# Reading a Nanobody Interface, One Change at a Time

Let's start with the surface the binder covers. It is mostly greasy: helices offer leucine, methionine, isoleucine and phenylalanine side chains, and a few strand residues add to the patch. Around it run loops with exposed backbone and some charge. The target is a JAB domain-containing protein from Bacteria, and the binder is a nanobody, a single-domain antibody of 122 residues. Structures and outcomes alike are computed; whether a change helps or harms binding is a prediction that no measurement has confirmed.

Here are the two chains, each numbered sequentially from its first residue.

Target: MDLEYNPDIPLLFPAPLIDRLVAHCRKNLEINSQSNNNIERKAYGLLAGRQSGTAIEICRCFPLLQNARSREPFKSRMDLLMANHAIVSETPLDHRGWVADPEELMEKIHQCHSENIYLLGTYHMHRVAWSHDPIRDTPTKIDAVLAKQSRMLMVIVSMVNPASPIIRAFYEGITSQEYPIIYR

Starting binder: EVQLQASGGGLVQAGGSLRLSCAASGSVFYILRWAWYRQSPGKERELVAKSVLGSTTYADSVKGRFTISNDAAKNTVDLQMNSLKPEDTAVYYCNAYAVGPYDFRTDGNDVWGQGTQVTVSS

Modelled complex:
């Protein structure tokens, strides 16, 4: 399903699915405190549902477990994209990003087809405050580059303050193109 | 965005062999599925061979004669066609489902090549 940006069309996000998304992010915060390699402890998932003329309805939240970021050919392709955009980061660039494992992705695509729903977008968390972006509740330059022309939504979960997470939704990772969220 | 270019067609005698190739170019991140289709005049396009994550599927009419293979590093797919018959005469099209780190649209990421003619003479 191809989304088009329309600020008058809200994202309907059922409370149980928000709880699932937040629980996934919190679980991965706990795992991160026990390891010095955080590339596989990121929280990333898929959002699926339907669009009507009045709303984008989230029907499923799919936490993903397998990060292919460090596996070829994905590593080389991600490293090239990040190098070409001169990304400034306190975290090593080869540790940044998520690539859905192809088998896990295909499983979720098949599930969406069987349930007559569509992949609508992604969510991922931002954990580490930056001096120039202490809240981390908007898409990064990398997010915008990777989502360009995807016609999908991107949900950012700021876990800089885990007791009070911030959840915001954007078109393609474009910070100026935000969706209002209605929790139900 | 992603473009597919097929090549390797031509004229061959019955019993002969051809190898078709298809290359993806542009903003390619990963090809989740490769397929070859063919279309004879006045008929619908039919699936010939498909490769999904290393799992291959063939139409019954080509099984044992055709082999699909792909190279993820080069973003290419080949179709080795052996023991060709006049009924294999068609325009052959490559098809790909391309995905990116944030782009998994199931109905918008299907890409088609222009097609290459295969003619098998009796």
């Amino acid at each position: 399903m191809d989304l088009e940006y329309n600020p008058d069309i809200p994202l309907l996000f059922p409370a149980p699915l928000i709880d699932r998304l937040v629980a996934h992010c919190r679980k991965n915060l706990e795992i991160n405190s026990q390891s010095n390699n955080n590339i596989e402890r990121k929280a990333y998932g898929l959002l699926a549902g339907r669009q009507s003329g009045t709303a984008i309805e989230i029907c499923r939240c799919f936490p993903l477990l397998q990060n292919a970021r460090s596996r070829e050919p994905f590593k080389s392709r991600m490293d090239l994209l990040m190098a070409n955009h001169a990304i400034v980061s306190e975290t090593p660039l080869d540790h940044r990003g998520w690539v859905a494992d192809p088998e896990e992705l295909m499983e979720k695509i098949h599930q969406c087809h069987s349930e007559n729903i569509y992949l609508l977008g992604t969510y991922h968390m931002h954990r580490v405050a930056w001096s120039h972006d202490p809240i981390r509740d908007t898409p990064t330059k990398i997010d915008a580059v990777l989502a360009k022309q995807s016609r999908m939504l991107m949900v950012i979960v700021s876990m800089v303050n885990p007791a009070s997470p911030i959840i915001r939704a954007f078109y393609e990772g474009i910070t100026s193109q935000e969706y209002p969220i209605i929790y139900r | 965005e992603v473009q597919l270019q097929a090549s390797g067609g031509g004229l061959v005698q019955a019993g002969g062999s051809l190898r078709l190739s298809c290359a993806a170019s542009g903003s390619v991140f990963y090809i989740l599925r490769w397929a070859w289709y063919r279309q004879s005049p006045g008929k619908e396009r039919e699936l010939v061979a498909k490769s999904v994550l290393g799992s291959t599927t063939y139409a019954d009419s080509v099984k044992g004669r055709f082999t699909i293979s792909n190279d993820a590093a080069k973003n290419t797919v080949d179709l080795q066609m052996n023991s060709l018959k006049p009924e294999d005469t068609a325009v052959y099209y490559c098809n790909a489902y391309a995905v990116g780190p944030y782009d998994f649209r199931t109905d918008g990421n299907d890409v088609w090549g222009q097609g290459t003619q295969v003619t098998v003479s009796s």

In the starting model, CDR1 residues F29, Y30 and L32 and CDR2 residue L53 sit over target helix residues such as F74, M78, P102 and M106. CDR3 reaches the rest: Y97 touches I109, F104 lies among L46, L105 and T122, and R105 pairs with D2. This binder is our first reference. Each variant changes the current reference, and a change is carried forward only if it is predicted to improve binding.

## 1. D107N

With D107N applied, binding to the target is presumably maintained, so the reference stays as it is. D107 is near the end of CDR3, where its side chain hydrogen-bonds to the backbone of target residue M1. N107 keeps the size but drops the negative charge, and it makes no steady contact with the target. Since the prediction hardly moves, that hydrogen bond probably contributes little.

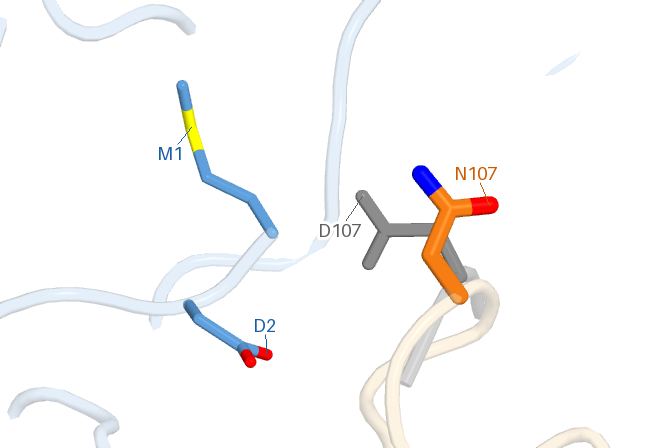
D107N in close-up, with the old side chain in gray, the new one in orange, and target residues M1 and D2 in blue. Each close-up shows one of several predicted models, with close polar atoms joined by dashes; the text goes by what most predictions agree on, which may be fewer bonds.

## 2. Y102R

Following Y102R, this binder is expected to bind the target more tightly, and the variant becomes the new reference. In CDR3, Y102 rests against target residues Y44, T122, L146, A147 and M154. R102 gives up Y44, T122 and M154 but keeps L146 and A147. It also reaches W98, touching it and hydrogen-bonding to its backbone through the side chain. That polar contact, made by a long, charged side chain, may be what helps. Nearby, binder residue R105 gains a hydrogen bond to the backbone of Q149.

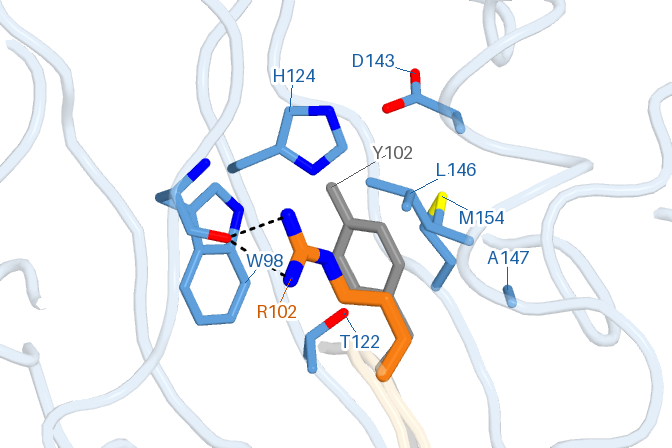
Y102R in close-up, with target residues W98, T122, H124, D143, L146, A147 and M154.

## 3. V99P

V99P against the reference: predicted better. It is carried forward, so the reference now holds both P99 and R102. The residue's own contacts don't explain this. V99, early in CDR3, only grazes target residue L105, and P99 has no steady contact at all. The differences are in its neighbours: binder residue Y30 now touches V99 of the target and hydrogen-bonds to the backbone of A100, while Y97 adds M106. The gain may come through them, though a backbone hydrogen bond from binder residue A72 to R77 is lost.

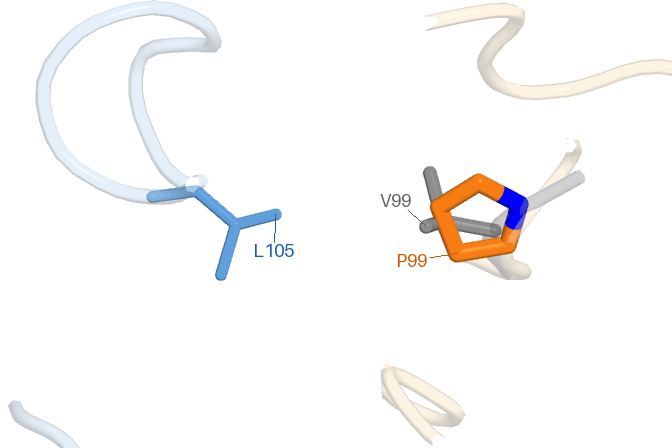
V99P in close-up, with target residue L105.

## 4. F104Y

With F104Y applied, binding is presumably maintained, and the reference is unchanged. F104 is the CDR3 residue set among target residues L46, L105 and T122. Y104 keeps all three and adds M152. The two side chains are both aromatic and close in size, which probably explains the even result. Some contacts at the edge, from binder residues R105 and D107 to M1, disappear without a predicted penalty.

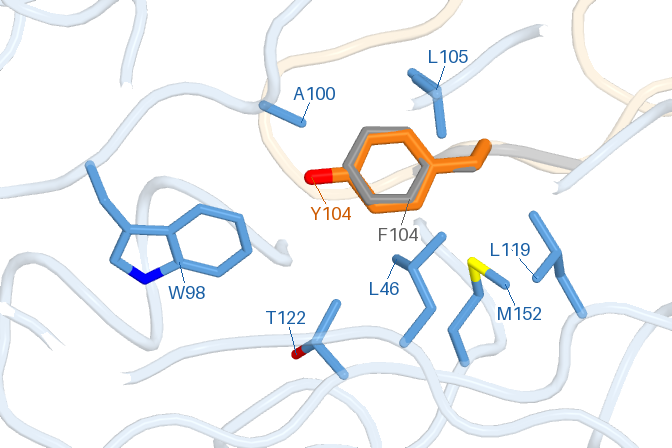
F104Y in close-up, with target residues L46, W98, A100, L105, L119, T122 and M152.

## 5. P101V

Following P101V, this binder is expected to bind as tightly as the reference, which stays in place. P101, in the middle of CDR3, lies against target residue L146, and V101 does the same. One modest nonpolar side chain replaces another, so the greasy contact probably survives intact.

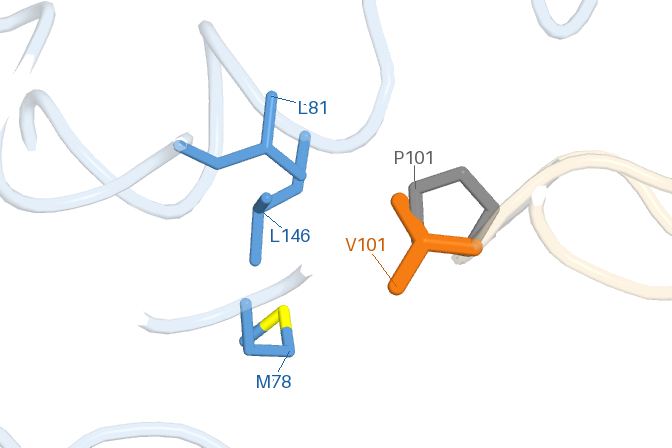
P101V in close-up, with target residues M78, L81 and L146.

## 6. R105L

R105L against the reference: predicted worse, so the change is dropped. R105 forms a salt bridge with target residue D2, and its side chain hydrogen-bonds to the backbones of Q149 and S150. L105 still touches D2, R151 and M152, but it has no charge and cannot make those polar contacts. Their loss probably accounts for much of the decline, even though R105 also sits close to R151, a like charge. Some doubt remains, because Y30 loses its hydrogen bond to A100 in the same model.

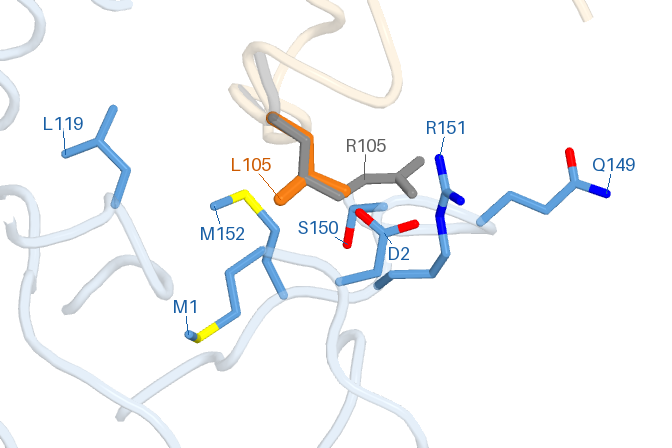
R105L in close-up, with target residues M1, D2, L119, Q149, S150, R151 and M152.

## 7. Y97E

With Y97E applied, binding to the target is presumably reduced, and the reference holds. Y97, at the start of CDR3, lies over target helix residues M106 and I109. E97 has no steady contact with either. A charged side chain suits these two nonpolar neighbours poorly, which is the likely reason.

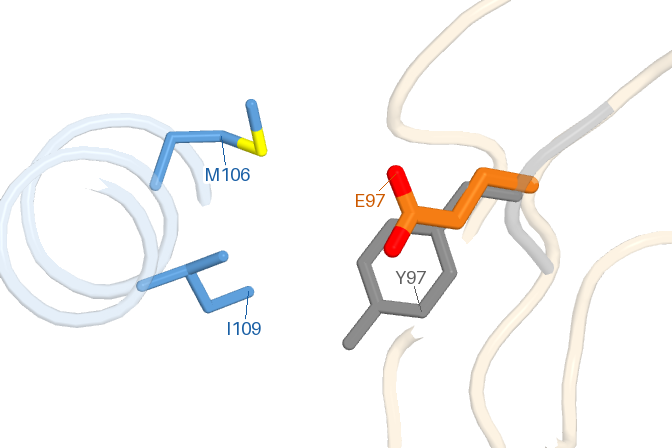
Y97E in close-up, with target residues M106 and I109.

## 8. F104L

Following F104L, this binder is expected to bind as tightly as the reference, so nothing is carried forward. We are back at the residue facing L46, L105 and T122. L104 keeps L105, picks up M152 and lets the other two go. Leucine is smaller and not aromatic, but it is still greasy, and that may be enough here.

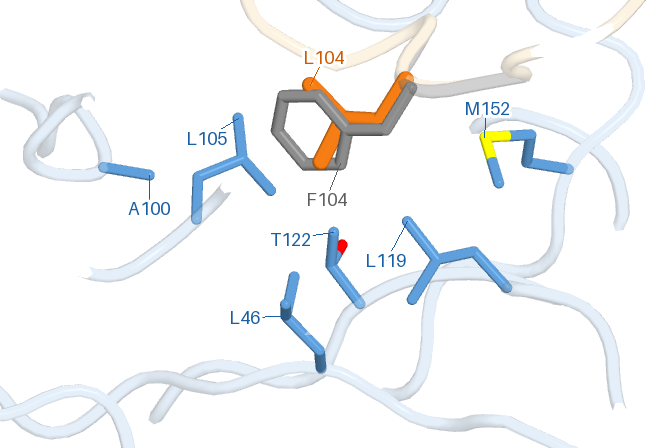
F104L in close-up, with target residues L46, A100, L105, L119, T122 and M152.

## 9. D107I

D107I against the reference: predicted equivalent, and the reference stays. D107 hydrogen-bonds to the backbone of M1, but it also sits near D2, another negative charge. I107 has neither the bond nor the clash of charges, and no steady contact with the target. Those two effects may roughly cancel, or the position may simply matter little.

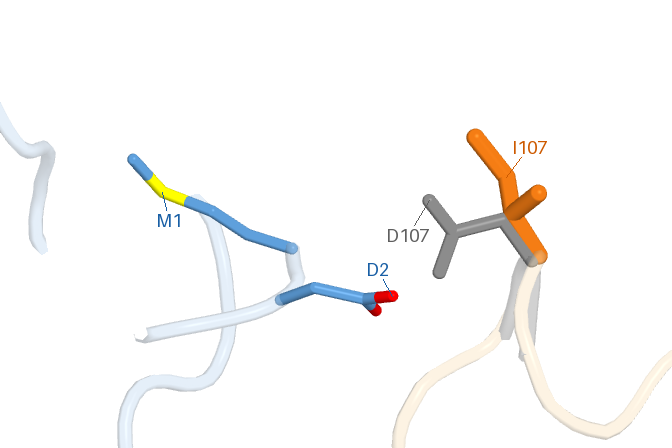
D107I in close-up, with target residues M1 and D2.

## 10. R102P

With R102P applied, binding is presumably reduced, and R102 remains in the reference. P102 still rests against target residues L146 and A147, but the contact with W98 and the hydrogen bond to its backbone are gone. Proline's short, nonpolar side chain cannot replace that bond, which probably explains the decline. Small losses at neighbouring P101 and R105 may add to it.

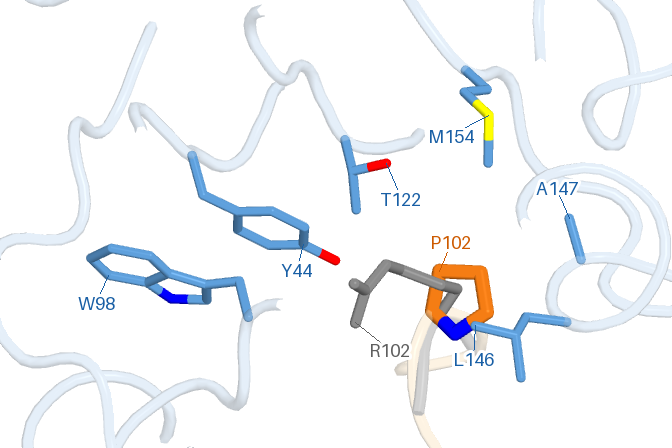
R102P in close-up, with target residues Y44, W98, T122, L146, A147 and M154.

## 11. T106V

Following T106V, this binder is expected to bind as tightly as the reference, which doesn't change. T106, late in CDR3, touches target residue I109, and with V106 that contact fades to almost nothing. The two side chains are nearly the same size, and the contact was probably a minor one to begin with.

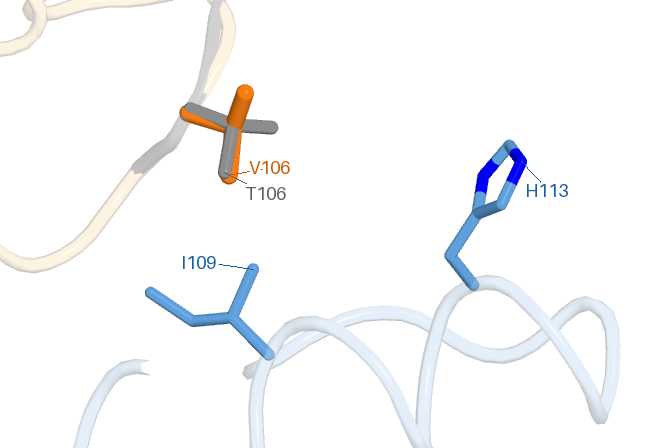
T106V in close-up, with target residues I109 and H113.

## 12. F104I

F104I against the reference: predicted equivalent, so the reference stands. I104 keeps L105, loses L46 and T122, and gains L119 and M152. As with the leucine and tyrosine variants, a sizeable, largely nonpolar side chain still finds greasy partners here, which probably explains the tolerance.

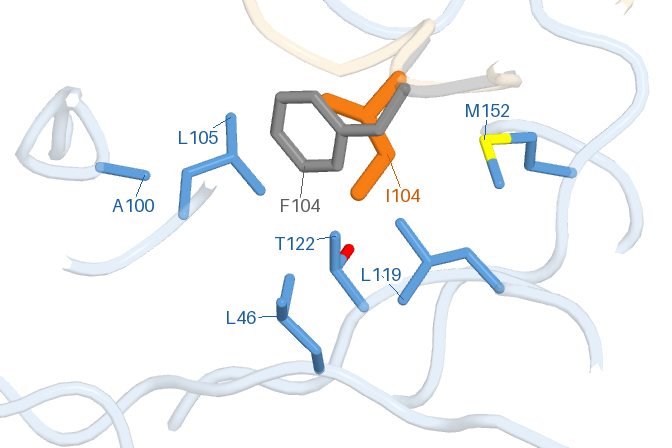
F104I in close-up, with target residues L46, A100, L105, L119, T122 and M152.

## 13. D103P

With D103P applied, binding to the target is presumably reduced, and the change is dropped. D103 lies against target residue S150 in a loop. P103 touches L105 instead, and next door F104 loses L46, L105 and T122 together, finding only S150. Trading a greasy setting for a polar one probably costs F104 more than P103 gains.

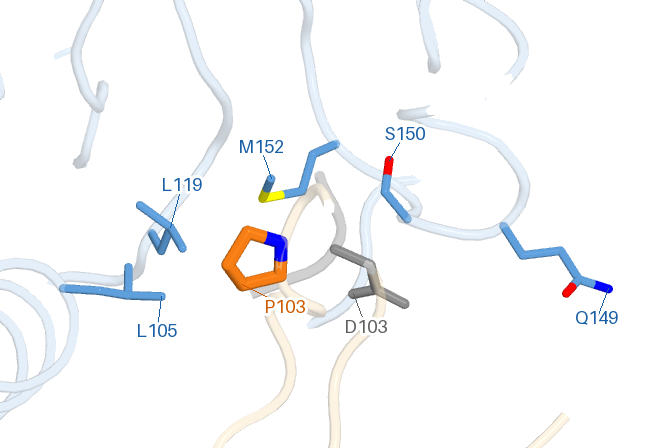
D103P in close-up, with target residues L105, L119, Q149, S150 and M152.

## 14. Y30F

Following Y30F, this binder is expected to bind the target less tightly, so Y30 stays in the reference. In CDR1, Y30 touches F74, V99, P102 and L105, and its side chain hydrogen-bonds to the backbone of A100. F30 keeps F74 and P102 and adds P73, but it has no hydroxyl to make that bond. The missing hydroxyl is the likely cause, although L53 also loses its contact with M106.

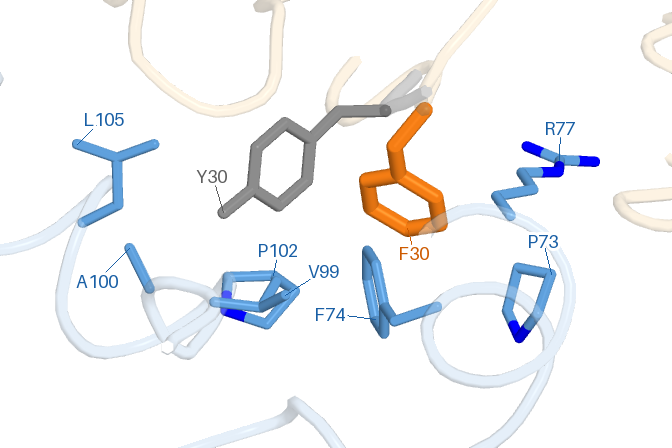
Y30F in close-up, with target residues P73, F74, R77, V99, A100, P102 and L105.

## 15. Y97V

Y97V against the reference: predicted worse, and the reference is kept. Valine is nonpolar, unlike the glutamate tried earlier, yet V97 also fails to hold M106 or I109. It is probably too small to replace tyrosine here. R105 and D107 lose some contacts as well, so the blame may be shared.

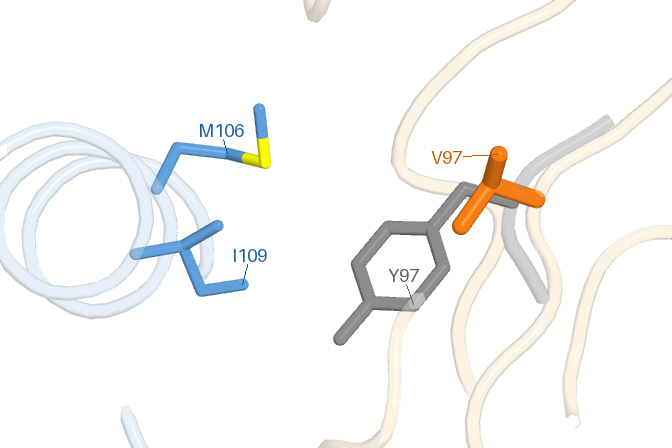
Y97V in close-up, with target residues M106 and I109.

## 16. P101G

With P101G applied, binding is presumably reduced, and P101 is kept. Glycine has no side chain to set against target residue L146, and that contact vanishes. Neighbours shift too: Y97 loses I109, and R102 loses A147. The missing side chain probably starts the trouble, but the contacts cannot say how much each loss matters.

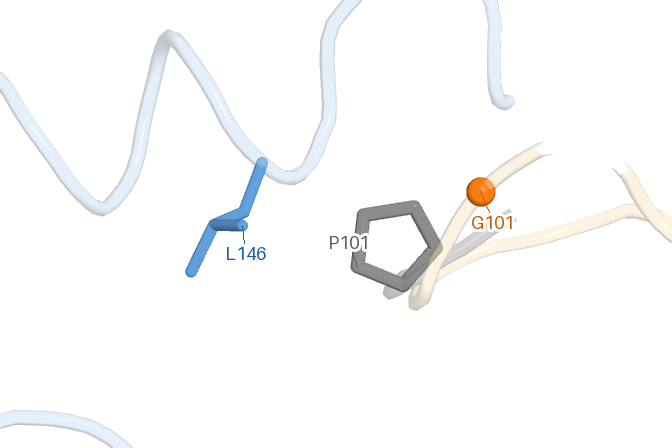
P101G in close-up, with target residue L146.

## The design we end with

The best design overall is the reference carrying Y102R and V99P, and it is predicted to bind far better than the starting binder.

Final binder: EVQLQASGGGLVQAGGSLRLSCAASGSVFYILRWAWYRQSPGKERELVAKSVLGSTTYADSVKGRFTISNDAAKNTVDLQMNSLKPEDTAVYYCNAYAPGPRDFRTDGNDVWGQGTQVTVSS

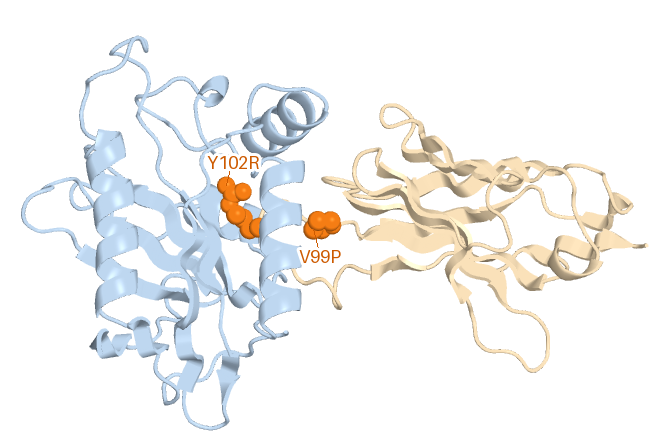
The whole final complex, with the target in pale blue, the binder in pale orange, and the side chains that differ from the start as orange spheres.

## What this surface wants from a binder

The predictions favor a greasy core with polar contacts around it. Over M106 and I109, they favor a large aromatic at position 97; glutamate and valine both lose the contact. Position 104 needs bulk and a mostly nonpolar character, and phenylalanine, tyrosine, leucine and isoleucine all serve. At 101, proline or valine can cover L146, while glycine leaves it bare.

The polar contacts are more particular. Arginine at 102, reaching the backbone of W98, is favored over tyrosine and proline. Arginine at 105, paired with D2, is favored over leucine, and tyrosine at 30 over phenylalanine, apparently for its hydroxyl. Proline at 99 is favored over valine, for reasons the contacts only hint at.

Positions 106 and 107 look forgiving. What the predictions advise against is charge over the M106 and I109 patch, small residues at 97 or 101, and proline at 103, where neighbouring F104 loses its greasy partners. F29, L32 and L53 also cover the helices, but no variant tests them, so their importance remains open.